The target is the bacterial methylated-DNA--protein-cysteine methyltransferase, a repair enzyme that takes alkyl groups off damaged DNA and onto one of its own cysteines.

Target sequence: MAAIRTEPPTHRLLAYACAQLEDYFAGRRQHFDLPLDLSRGTPFQQQVWTALLHIGWGETTRYGELAQQLGRPQASRAVGMAVGRNPLSIIVPCHRVLGAQGSLTGYAGGLDRKQDLLQREGVL

The binder is a minibinder of 77 residues, and this is where it begins.

Starting design: EDSVVRRLRRKLRSAAAADGGDGDTAEIWLLADLLVQIFSMVRPEDDDEDSTRDLIRLALRMFRRLIRAFRRRRRRR

The two are predicted to dock like this:
């Protein structure tokens, strides 16, 4: 019975993740539905990465704004460092966080590669 | 576990190079690292060599599909 213990086989989970990424690159998917292992991060990092998940496709925020959301308005640098330690690029959308003046050159943890993702998402 | 993850990472890097991916190495690296992270999350704790080998083969197949999908969208400039 499905209610007992439904854990998809490891092969199905990997295939599922890959199919979602394929759909994302094709522009058919904007939201990922995958089991995320954020536990390797500190509590602060996990808070930051969880907040990143709420930034929608085609939307952006700034590091300071994110810091305010987390109740730490003076922690923009620490937020930027946590964003840079993001354990799952693309799926946790660190590329959607911009610099103080909305600059694409910045402290995104995914460095320069995230600009391509913003083009895919119609931000650029 | 660490050795299996390193083995997968090396195989993904080899596949990226052999795919003829010339100027997109950085983005392909991003995809490879992402797949390693997903593999690590879904990998069973048991070390059955056959299951591990099958999962690695599946990851490599999916990596190549992702590269092709990524490259089709990348040509939008």
């Amino acid at each position: 019975m499905a209610a007992i213990r439904t854990e998809p086989p490891t092969h199905r989970l990997l295939a599922y993740a890959c199919a979602q990424l394929e759909d994302y690159f094709a522009g058919r998917r904007q939201h990922f539905d995958l089991p995320l292992d954020l536990s390797r991060g500190t509590p602060f990092q996990q808070q930051v990465w969880t907040a990143l998940l709420h930034i929608g496709w085609g939307e952006t925020t700034r590091y300071g704004e994110l810091a305010q959301q987390l109740g730490r308005p003076q922690a923009s640098r620490a937020v930027g460092m946590a964003v840079g330690r993001n354990p799952l690029s693309i799926i946790v959308p660190c590329h959607r966080v911009l610099g103080a003046q909305g600059s694409l050159t910045g402290y995104a943890g995914g460095l320069d590669r995230k600009q391509d993702l913003l083009q895919r998402e119609g931000v650029l | 576990e660490d050795s299996v993850v390193r083995r997968l990472r090396r195989k993904l890097r080899s596949a990226a190079a052999a795919d003829g991916g010339d100027g997109d190495t950085a983005e392909i690296w991003l995809l490879a690292d992402l797949l390693v992270q997903i593999f690590s999350m879904v990998r069973p704790e048991d070390d059955d060599e056959d299951s591990t080998r099958d999962l690695i083969r599946l990851a490599l197949r999916m990596f190549r599909r992702l590269i092709r999908a990524f490259r089709r969208r990348r040509r939008r400039r």

Two of its helices do the work. In helix 2, L30 lies against the target's R113, L31 against F25, and L34 nestles among L21, L88, S89 and I90. Further along, I38 meets A17, M41 meets D37 and L88, and V42 meets T10 and L13. Helix 3 runs over the target's first helical stretch: L55 and L58 cover H11 and L14, M62 sits over L14, A15 and C18, and R65 forms a salt bridge with E22. Near its end, L66 touches L21 and E22, and F70 touches F25. So the target offers a mostly greasy groove with a few charged residues at its rim. Everything said here about structure or binding is computed, and nothing has been measured. At each step, one or more swaps are made in the working design, meaning the best design so far, and the result is compared with it.

Start in the middle of helix 2 with L34Y. The leucine sits among the target's L21, L88, S89 and I90, and the swap puts a large aromatic ring with a polar hydroxyl there. Keep or toss, binding-wise? Toss; binding is predicted to worsen, and the working design stays as it was. The model gives Y34 no reliable placement, so its contacts can't be read. The likely trouble is bulk: tyrosine is much larger than the leucine that already fits.

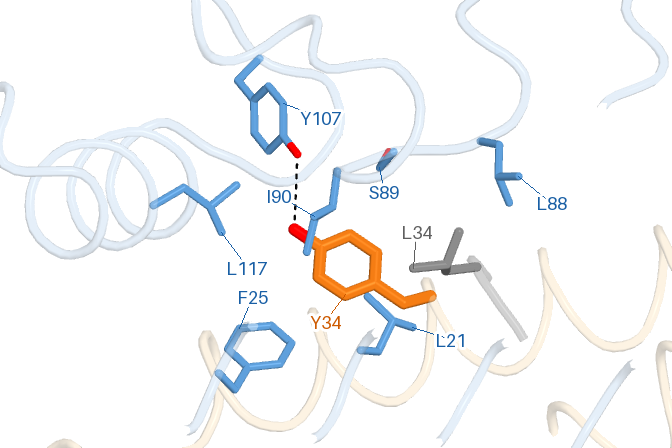
Close-up of L34Y, with the old side chain in gray, the new one in orange and target residues L21, F25, L88, S89, I90, Y107 and L117 in blue. These views use one predicted model apiece and draw its polar contacts as dashes; the discussion ignores those that don't recur across predictions.

Now helix 3, where L66 touches the target's L21 and E22. The swap is L66I, which keeps the side chain greasy and the same size but branches it differently. Would the L66I variant be preferred over the working design for engaging the target? No; neither is predicted to bind better, so L66 stays. I66 reaches C18, E22 and F25 but lets go of L21, while L58 loses L14 and M62 loses A15 nearby. Gains and losses plausibly cancel.

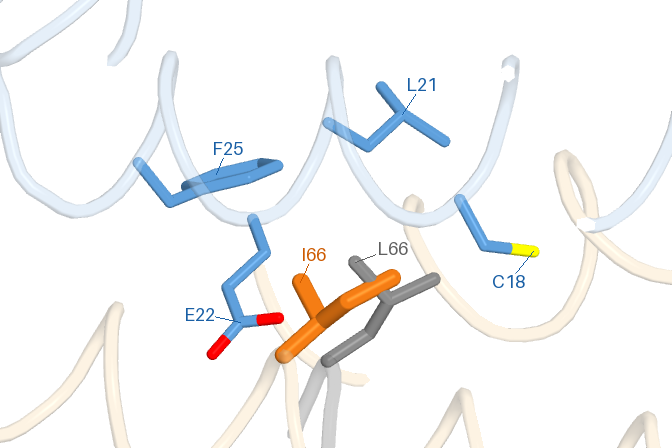
Close-up of L66I, with target residues C18, L21, E22 and F25 drawn.

Back on helix 2, V42 rests against the target's T10 and L13. The swap V42I adds one carbon. Is V42I an upgrade over the working design for binding? No, the prediction calls it a sideways move, and V42 is kept. I42 holds on to T10 and L13 and adds L14. The valine probably covers this greasy patch well enough already, leaving little for an extra carbon to earn.

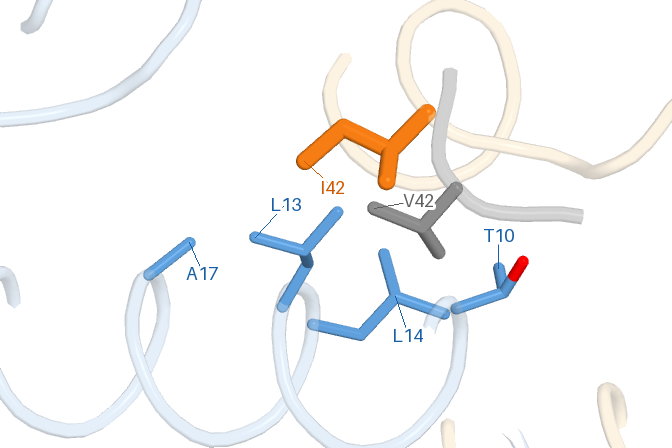
Close-up of V42I, with target residues T10, L13, L14 and A17 drawn.

On helix 3, L58 lies over the target's H11 and L14. L58N trades that greasy side chain for a polar amide. Would swapping it into the working design improve our hit against the target? No, it's a predicted setback, and L58 remains. The model can't place N58 dependably. Asparagine is a poor stand-in for leucine beside L14, which probably accounts for the loss.

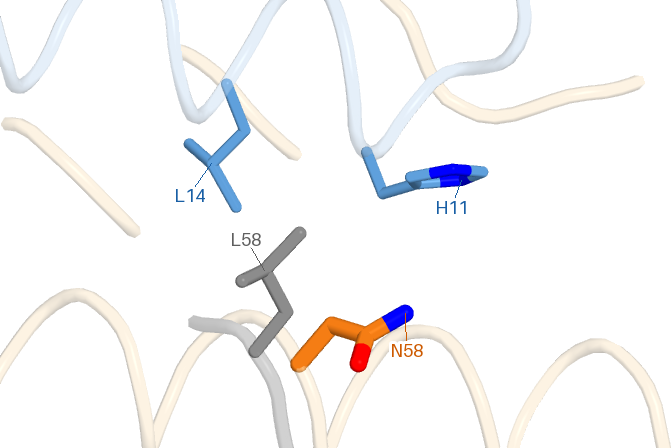
Close-up of L58N, with target residues H11 and L14 drawn.

At the start of helix 2, E27 makes no lasting contact with the target. E27I replaces its negative charge with a branched, greasy side chain. Keep or toss? Keep; binding is predicted to improve, and E27I joins the working design. I27 now lies against the target's R113 and L117, and the backbone of its neighbor A26 gains a hydrogen bond to R113. An idle position has become a greasy contact, which is the likely benefit, though M62 loses its touch on A15.

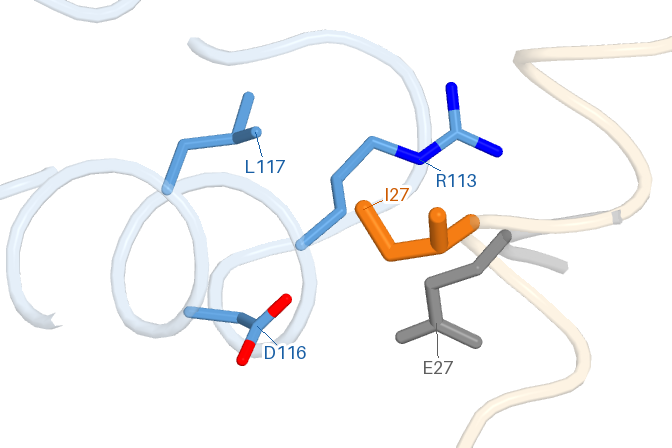
Close-up of E27I, with target residues R113, D116 and L117 drawn.

With I27 in place, L66I can be asked again. L66 still touches the target's L21 and E22. Would the L66I variant be preferred over the working design this time? Yes, it is predicted to bind better, and I66 is carried forward. Here the isoleucine keeps L21 and E22 while adding C18 and F25. Nearby, L35 also reaches C18 and M62 reaches A19, though R73 loses F25. The wider greasy contact may be the reason. The same swap made no difference before I27 was there, so its value seems to depend on its surroundings.

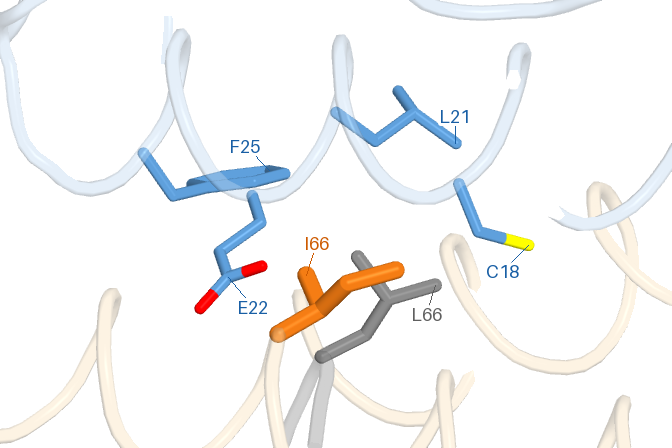
Close-up of L66I in the design that carries I27, with target residues C18, L21, E22 and F25 drawn.

W29, on helix 2, only grazes the target's R113. W29E gives up a big aromatic ring for a negative charge facing that arginine. Is W29E an upgrade over the working design for binding? No, the model sees a sideways move, and W29 stays. E29 does form a salt bridge with R113, yet the prediction doesn't budge. A salt bridge at an otherwise lightly used position may simply add little.

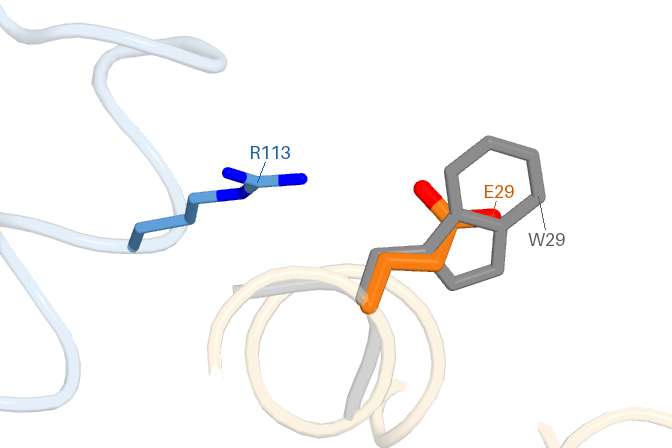
Close-up of W29E, with target residue R113 drawn.

One residue along, L30 touches the target's S89, I90 and R113. L30Y puts a larger ring with a hydroxyl in its place. Would this swap improve our hit against the target? No, it's a large setback by prediction, and L30 is kept. The contacts alone would mislead here: Y30 keeps all three partners, adds Y107 and L117, and hydrogen-bonds to S89 and Y107. But I27 loses R113, L34 loses I91 and L35 loses C18. Perhaps the bulkier ring costs its neighbors their fit, though the contacts don't fully explain so large a drop.

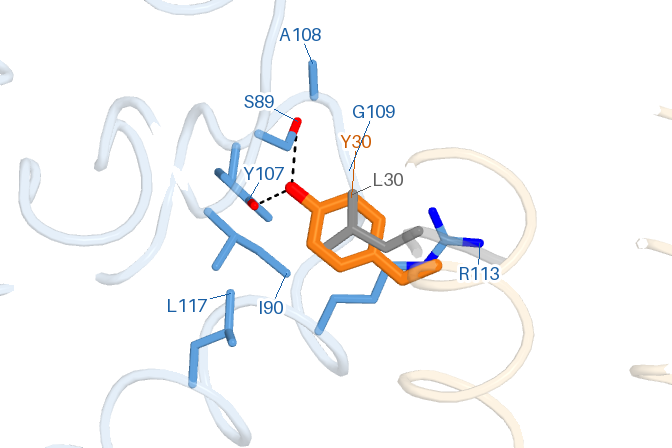
Close-up of L30Y, with target residues S89, I90, Y107, A108, G109, R113 and L117 drawn.

Q37 brushes the target's P87 and L88. Q37E keeps nearly the same shape but adds a negative charge. Keep or toss? Toss; binding is predicted to worsen, and Q37 stays. E37 still skims P87 but no longer reaches L88. Elsewhere D33 gains a salt bridge with R113, while I27 loses its contact with that arginine and L30 loses S89. One likely cost is a charge placed beside P87 and L88, neither of which can pair with it.

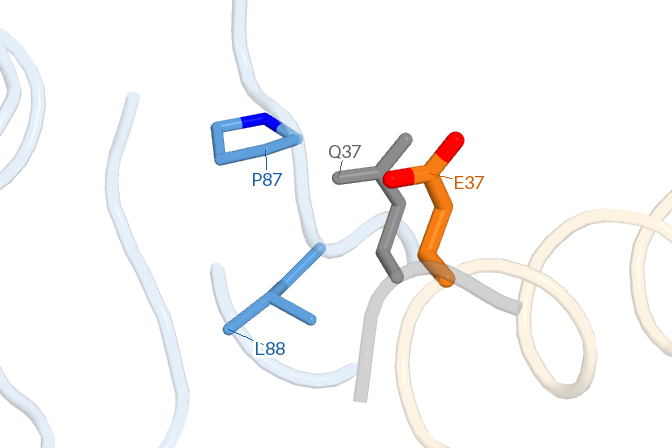
Close-up of Q37E, with target residues P87 and L88 drawn.

Near the end of helix 3, F70 lies against the target's F25 and R120. F70I swaps the flat ring for a smaller, branched greasy side chain. Would the F70I variant be preferred over the working design? Yes, it is predicted to bind better, and it becomes part of the working design. I70 keeps F25 and gives up R120. Around it, the binder's D24 forms a salt bridge with R120, D33 forms one with R113, and R73 no longer crowds R120 with a like charge. The eased charges near R120 may help, although I27 loses R113 in the same model.

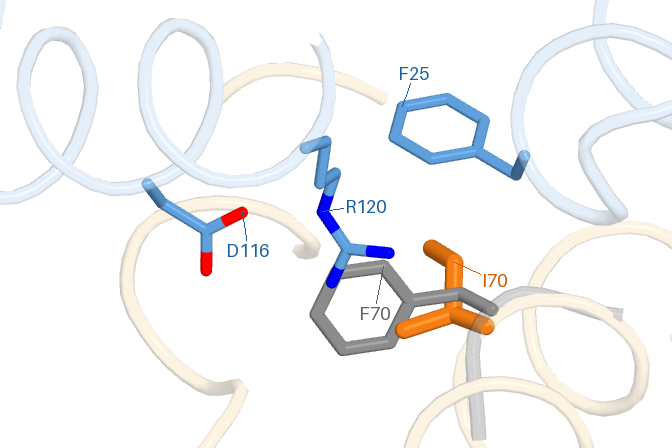
Close-up of F70I, with target residues F25, D116 and R120 drawn.

Position 42 comes up again, with V42 now resting on the target's L13. V42L makes the side chain longer. Is V42L an upgrade over the working design for binding? No, it's another predicted sideways move, and V42 remains. L42 touches L13 and L14, but I38 lets go of L14. As with isoleucine, extra greasy bulk at this spot seems to buy nothing.

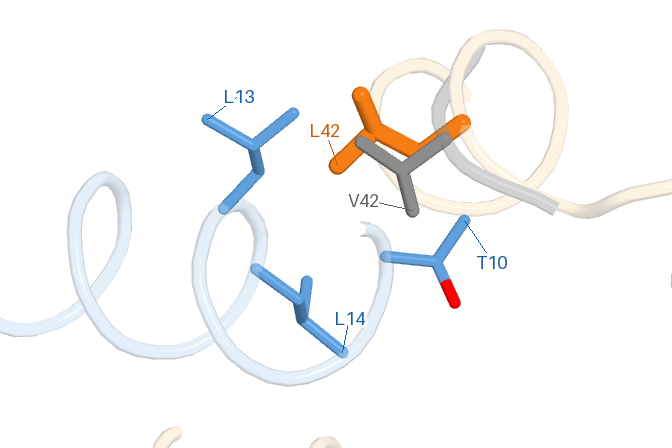
Close-up of V42L, with target residues T10, L13 and L14 drawn.

On helix 3, the binder's A69 touches the target's A26. A69V adds a little greasy bulk. Would swapping it in improve our hit against the target? No, the prediction is a lateral change, and A69 stays. V69 reaches E22 and F25 as well as A26, but D24 loses its salt bridge with R120 and I66 loses L21. The added local contact is probably offset by those losses.

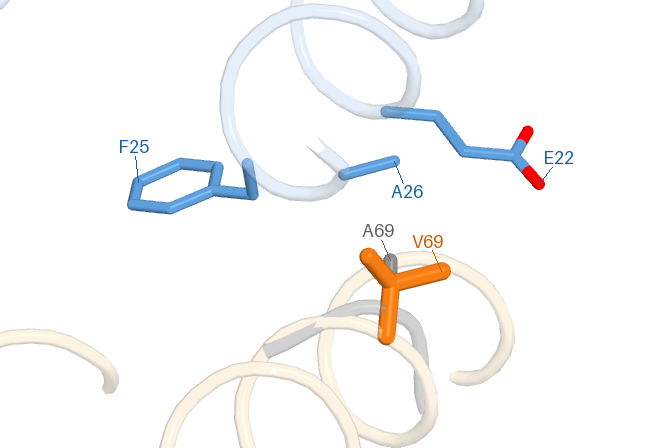
Close-up of A69V, with target residues E22, F25 and A26 drawn.

A59, also on helix 3, only just meets the target's L14. A59K puts a long, positively charged side chain there. Keep or toss? Toss; binding is predicted to worsen by a wide margin, and A59 stays. K59 does lie against L14, but I38 loses A17, P44 loses T10, and the salt bridge between D24 and R120 goes. A charge held against a greasy leucine, with no partner for it in the model, is the likeliest problem.

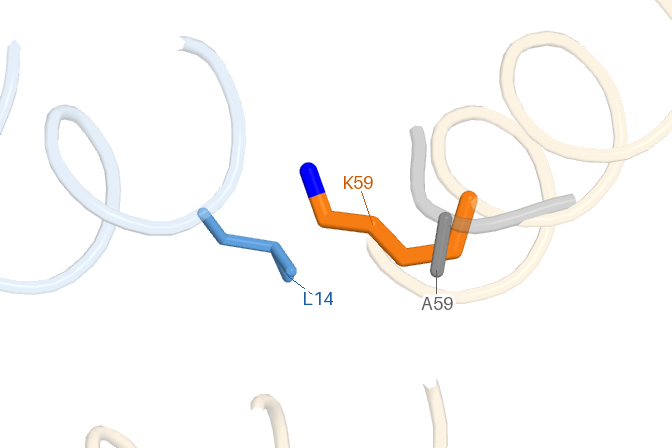
Close-up of A59K, with target residue L14 drawn.

What about A59V at that same spot, where the alanine just meets L14? This swap adds bulk without charge. Would the A59V variant be preferred over the working design? No; neither is predicted to bind better, and A59 is kept. V59 lies against L14, and the backbone of V42 gains a hydrogen bond to T10. In exchange, L55 loses L14 and its own backbone hydrogen bond to H11. Set beside lysine, valine's result suggests that charge, more than modest size, is what this position resists.

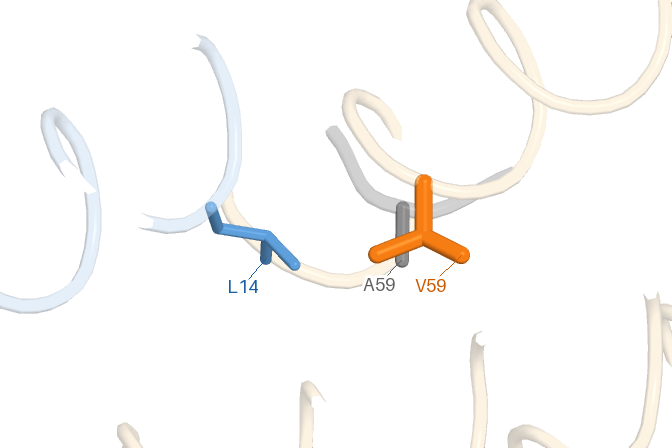
Close-up of A59V, with target residue L14 drawn.

Next come three swaps at once: R13Y+W29E+L34T. R13, on helix 1, has no lasting target contact, and W29 still only grazes R113. L34 is busy, touching the target's L21, L88, S89, I90 and I91, and threonine is smaller and more polar. Is the trio an upgrade over the working design for binding? Yes, it's a predicted upgrade, and all three are carried forward. Y13 and E29 merely skim R113. T34 keeps S89 and I90 but drops L21, L88 and I91, while the side chain of Q37 picks up L88 and a hydrogen bond to the backbone of S89. That new polar contact may contribute, but the swaps arrive together, so none can take the credit.

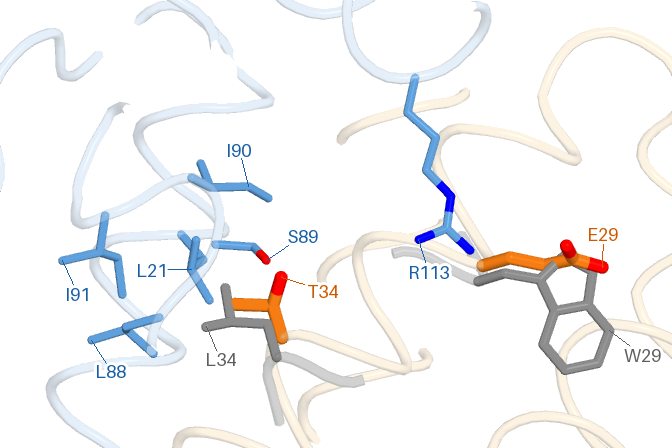
Close-up of L34T and W29E, with target residues L21, L88, S89, I90, I91 and R113 drawn.

E29 now skims the target's R113, and E29Y replaces its charge with an aromatic ring. Would this swap improve our hit against the target? No, it's a lateral change by prediction, and E29 stays. Y29 skims R113 just as lightly. With so little contact either way, the identity of this side chain probably matters little.

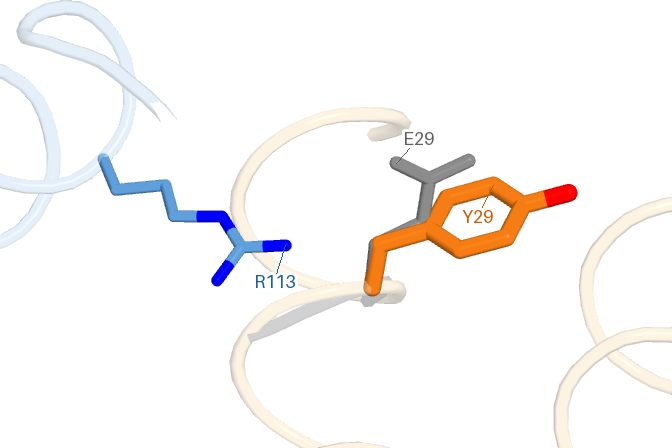
Close-up of E29Y, with target residue R113 drawn.

I38 lies against the target's L14 and A17, deep in the greasy stretch of helix 2. I38L keeps the size and changes the branching. Keep or toss? Either; predicted binding is unaffected, and I38 stays. L38 holds both partners and adds L88. Two greasy side chains of equal size seem to serve this spot about equally.

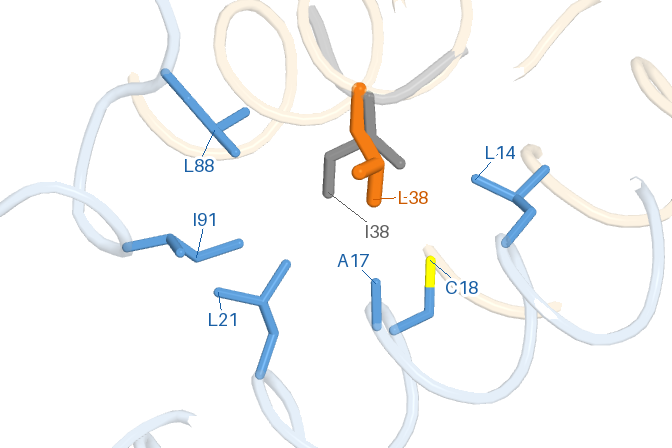
Close-up of I38L, with target residues L14, A17, C18, L21, L88 and I91 drawn.

Another trio follows: A26I+L30V+R65A. The binder's A26 touches the target's D112. L30 covers I90, Y107, R113 and L117, and R65 holds its salt bridge with E22. Would this variant be preferred over the working design? No, the working design is predicted to bind better, and it stays unchanged. I26 adds R113, but V30 loses Y107 and L117, and A65 can only skim E22. The lost salt bridge and the shorter greasy side chain are both plausible costs, but the step can't separate them.

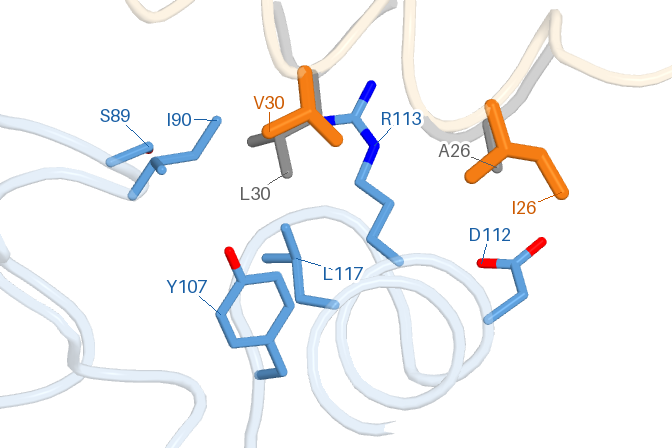
Close-up of L30V and A26I, with target residues S89, I90, Y107, D112, R113 and L117 drawn.

The run stops there, and the working design is the overall best. It differs from the start by R13Y, E27I, W29E, L34T, L66I and F70I, and it is predicted to bind far better than the starting design.

Final design: EDSVVRRLRRKLYSAAAADGGDGDTAIIELLADTLVQIFSMVRPEDDDEDSTRDLIRLALRMFRRIIRAIRRRRRRR

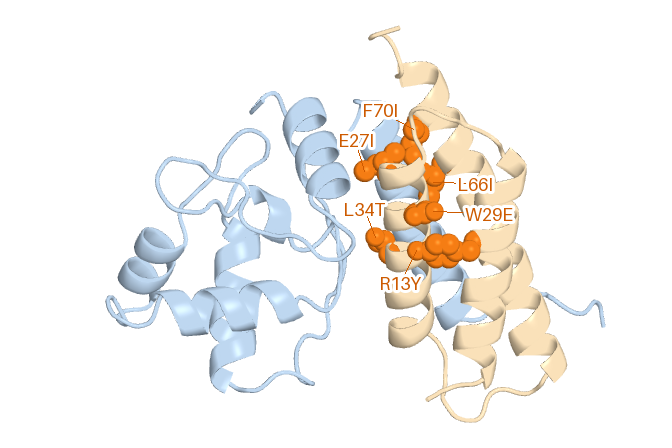
The whole final complex, with the target in pale blue, the binder in pale orange and the side chains that differ from the start shown as orange spheres.

So what does this target want from a binder? The predictions favor two helices that keep greasy side chains in the groove. On helix 2, I27 covers the target's F25, D116 and L117, L30 covers I90, Y107, R113 and L117, and I38 covers L14 and A17. On helix 3, L55 and L58 cover H11 and L14, I66 spans C18, L21, E22 and F25, and I70 rests on F25. Leucine holds up better than tyrosine at 30, and better than asparagine at 58. Isoleucine is favored at 27 and 70, and at 66 once I27 is present.

Polar and charged side chains have their places at the rim. R65 pairs with the target's E22, D33 with R113, and Q37 hydrogen-bonds to S89. Keeping R65 looks sensible, but its loss is tested only alongside two other swaps. Q37 is favored over glutamate. At 34, tyrosine is disfavored, while threonine appears in a winning trio whose credit can't be divided.

Some positions are forgiving. Valine, isoleucine and leucine look equivalent at 42, as do isoleucine and leucine at 38, and alanine and valine at 69. Position 29 accepts tryptophan, glutamate or tyrosine with no predicted change when swapped alone.

What to avoid, then, is a charge pressed against the target's greasy residues, as with lysine at 59, a polar side chain where leucine covers L14, and a bulky ring at 30 or 34. A longer list of contacts is no guarantee either: L30Y gains several and is still predicted to be far worse.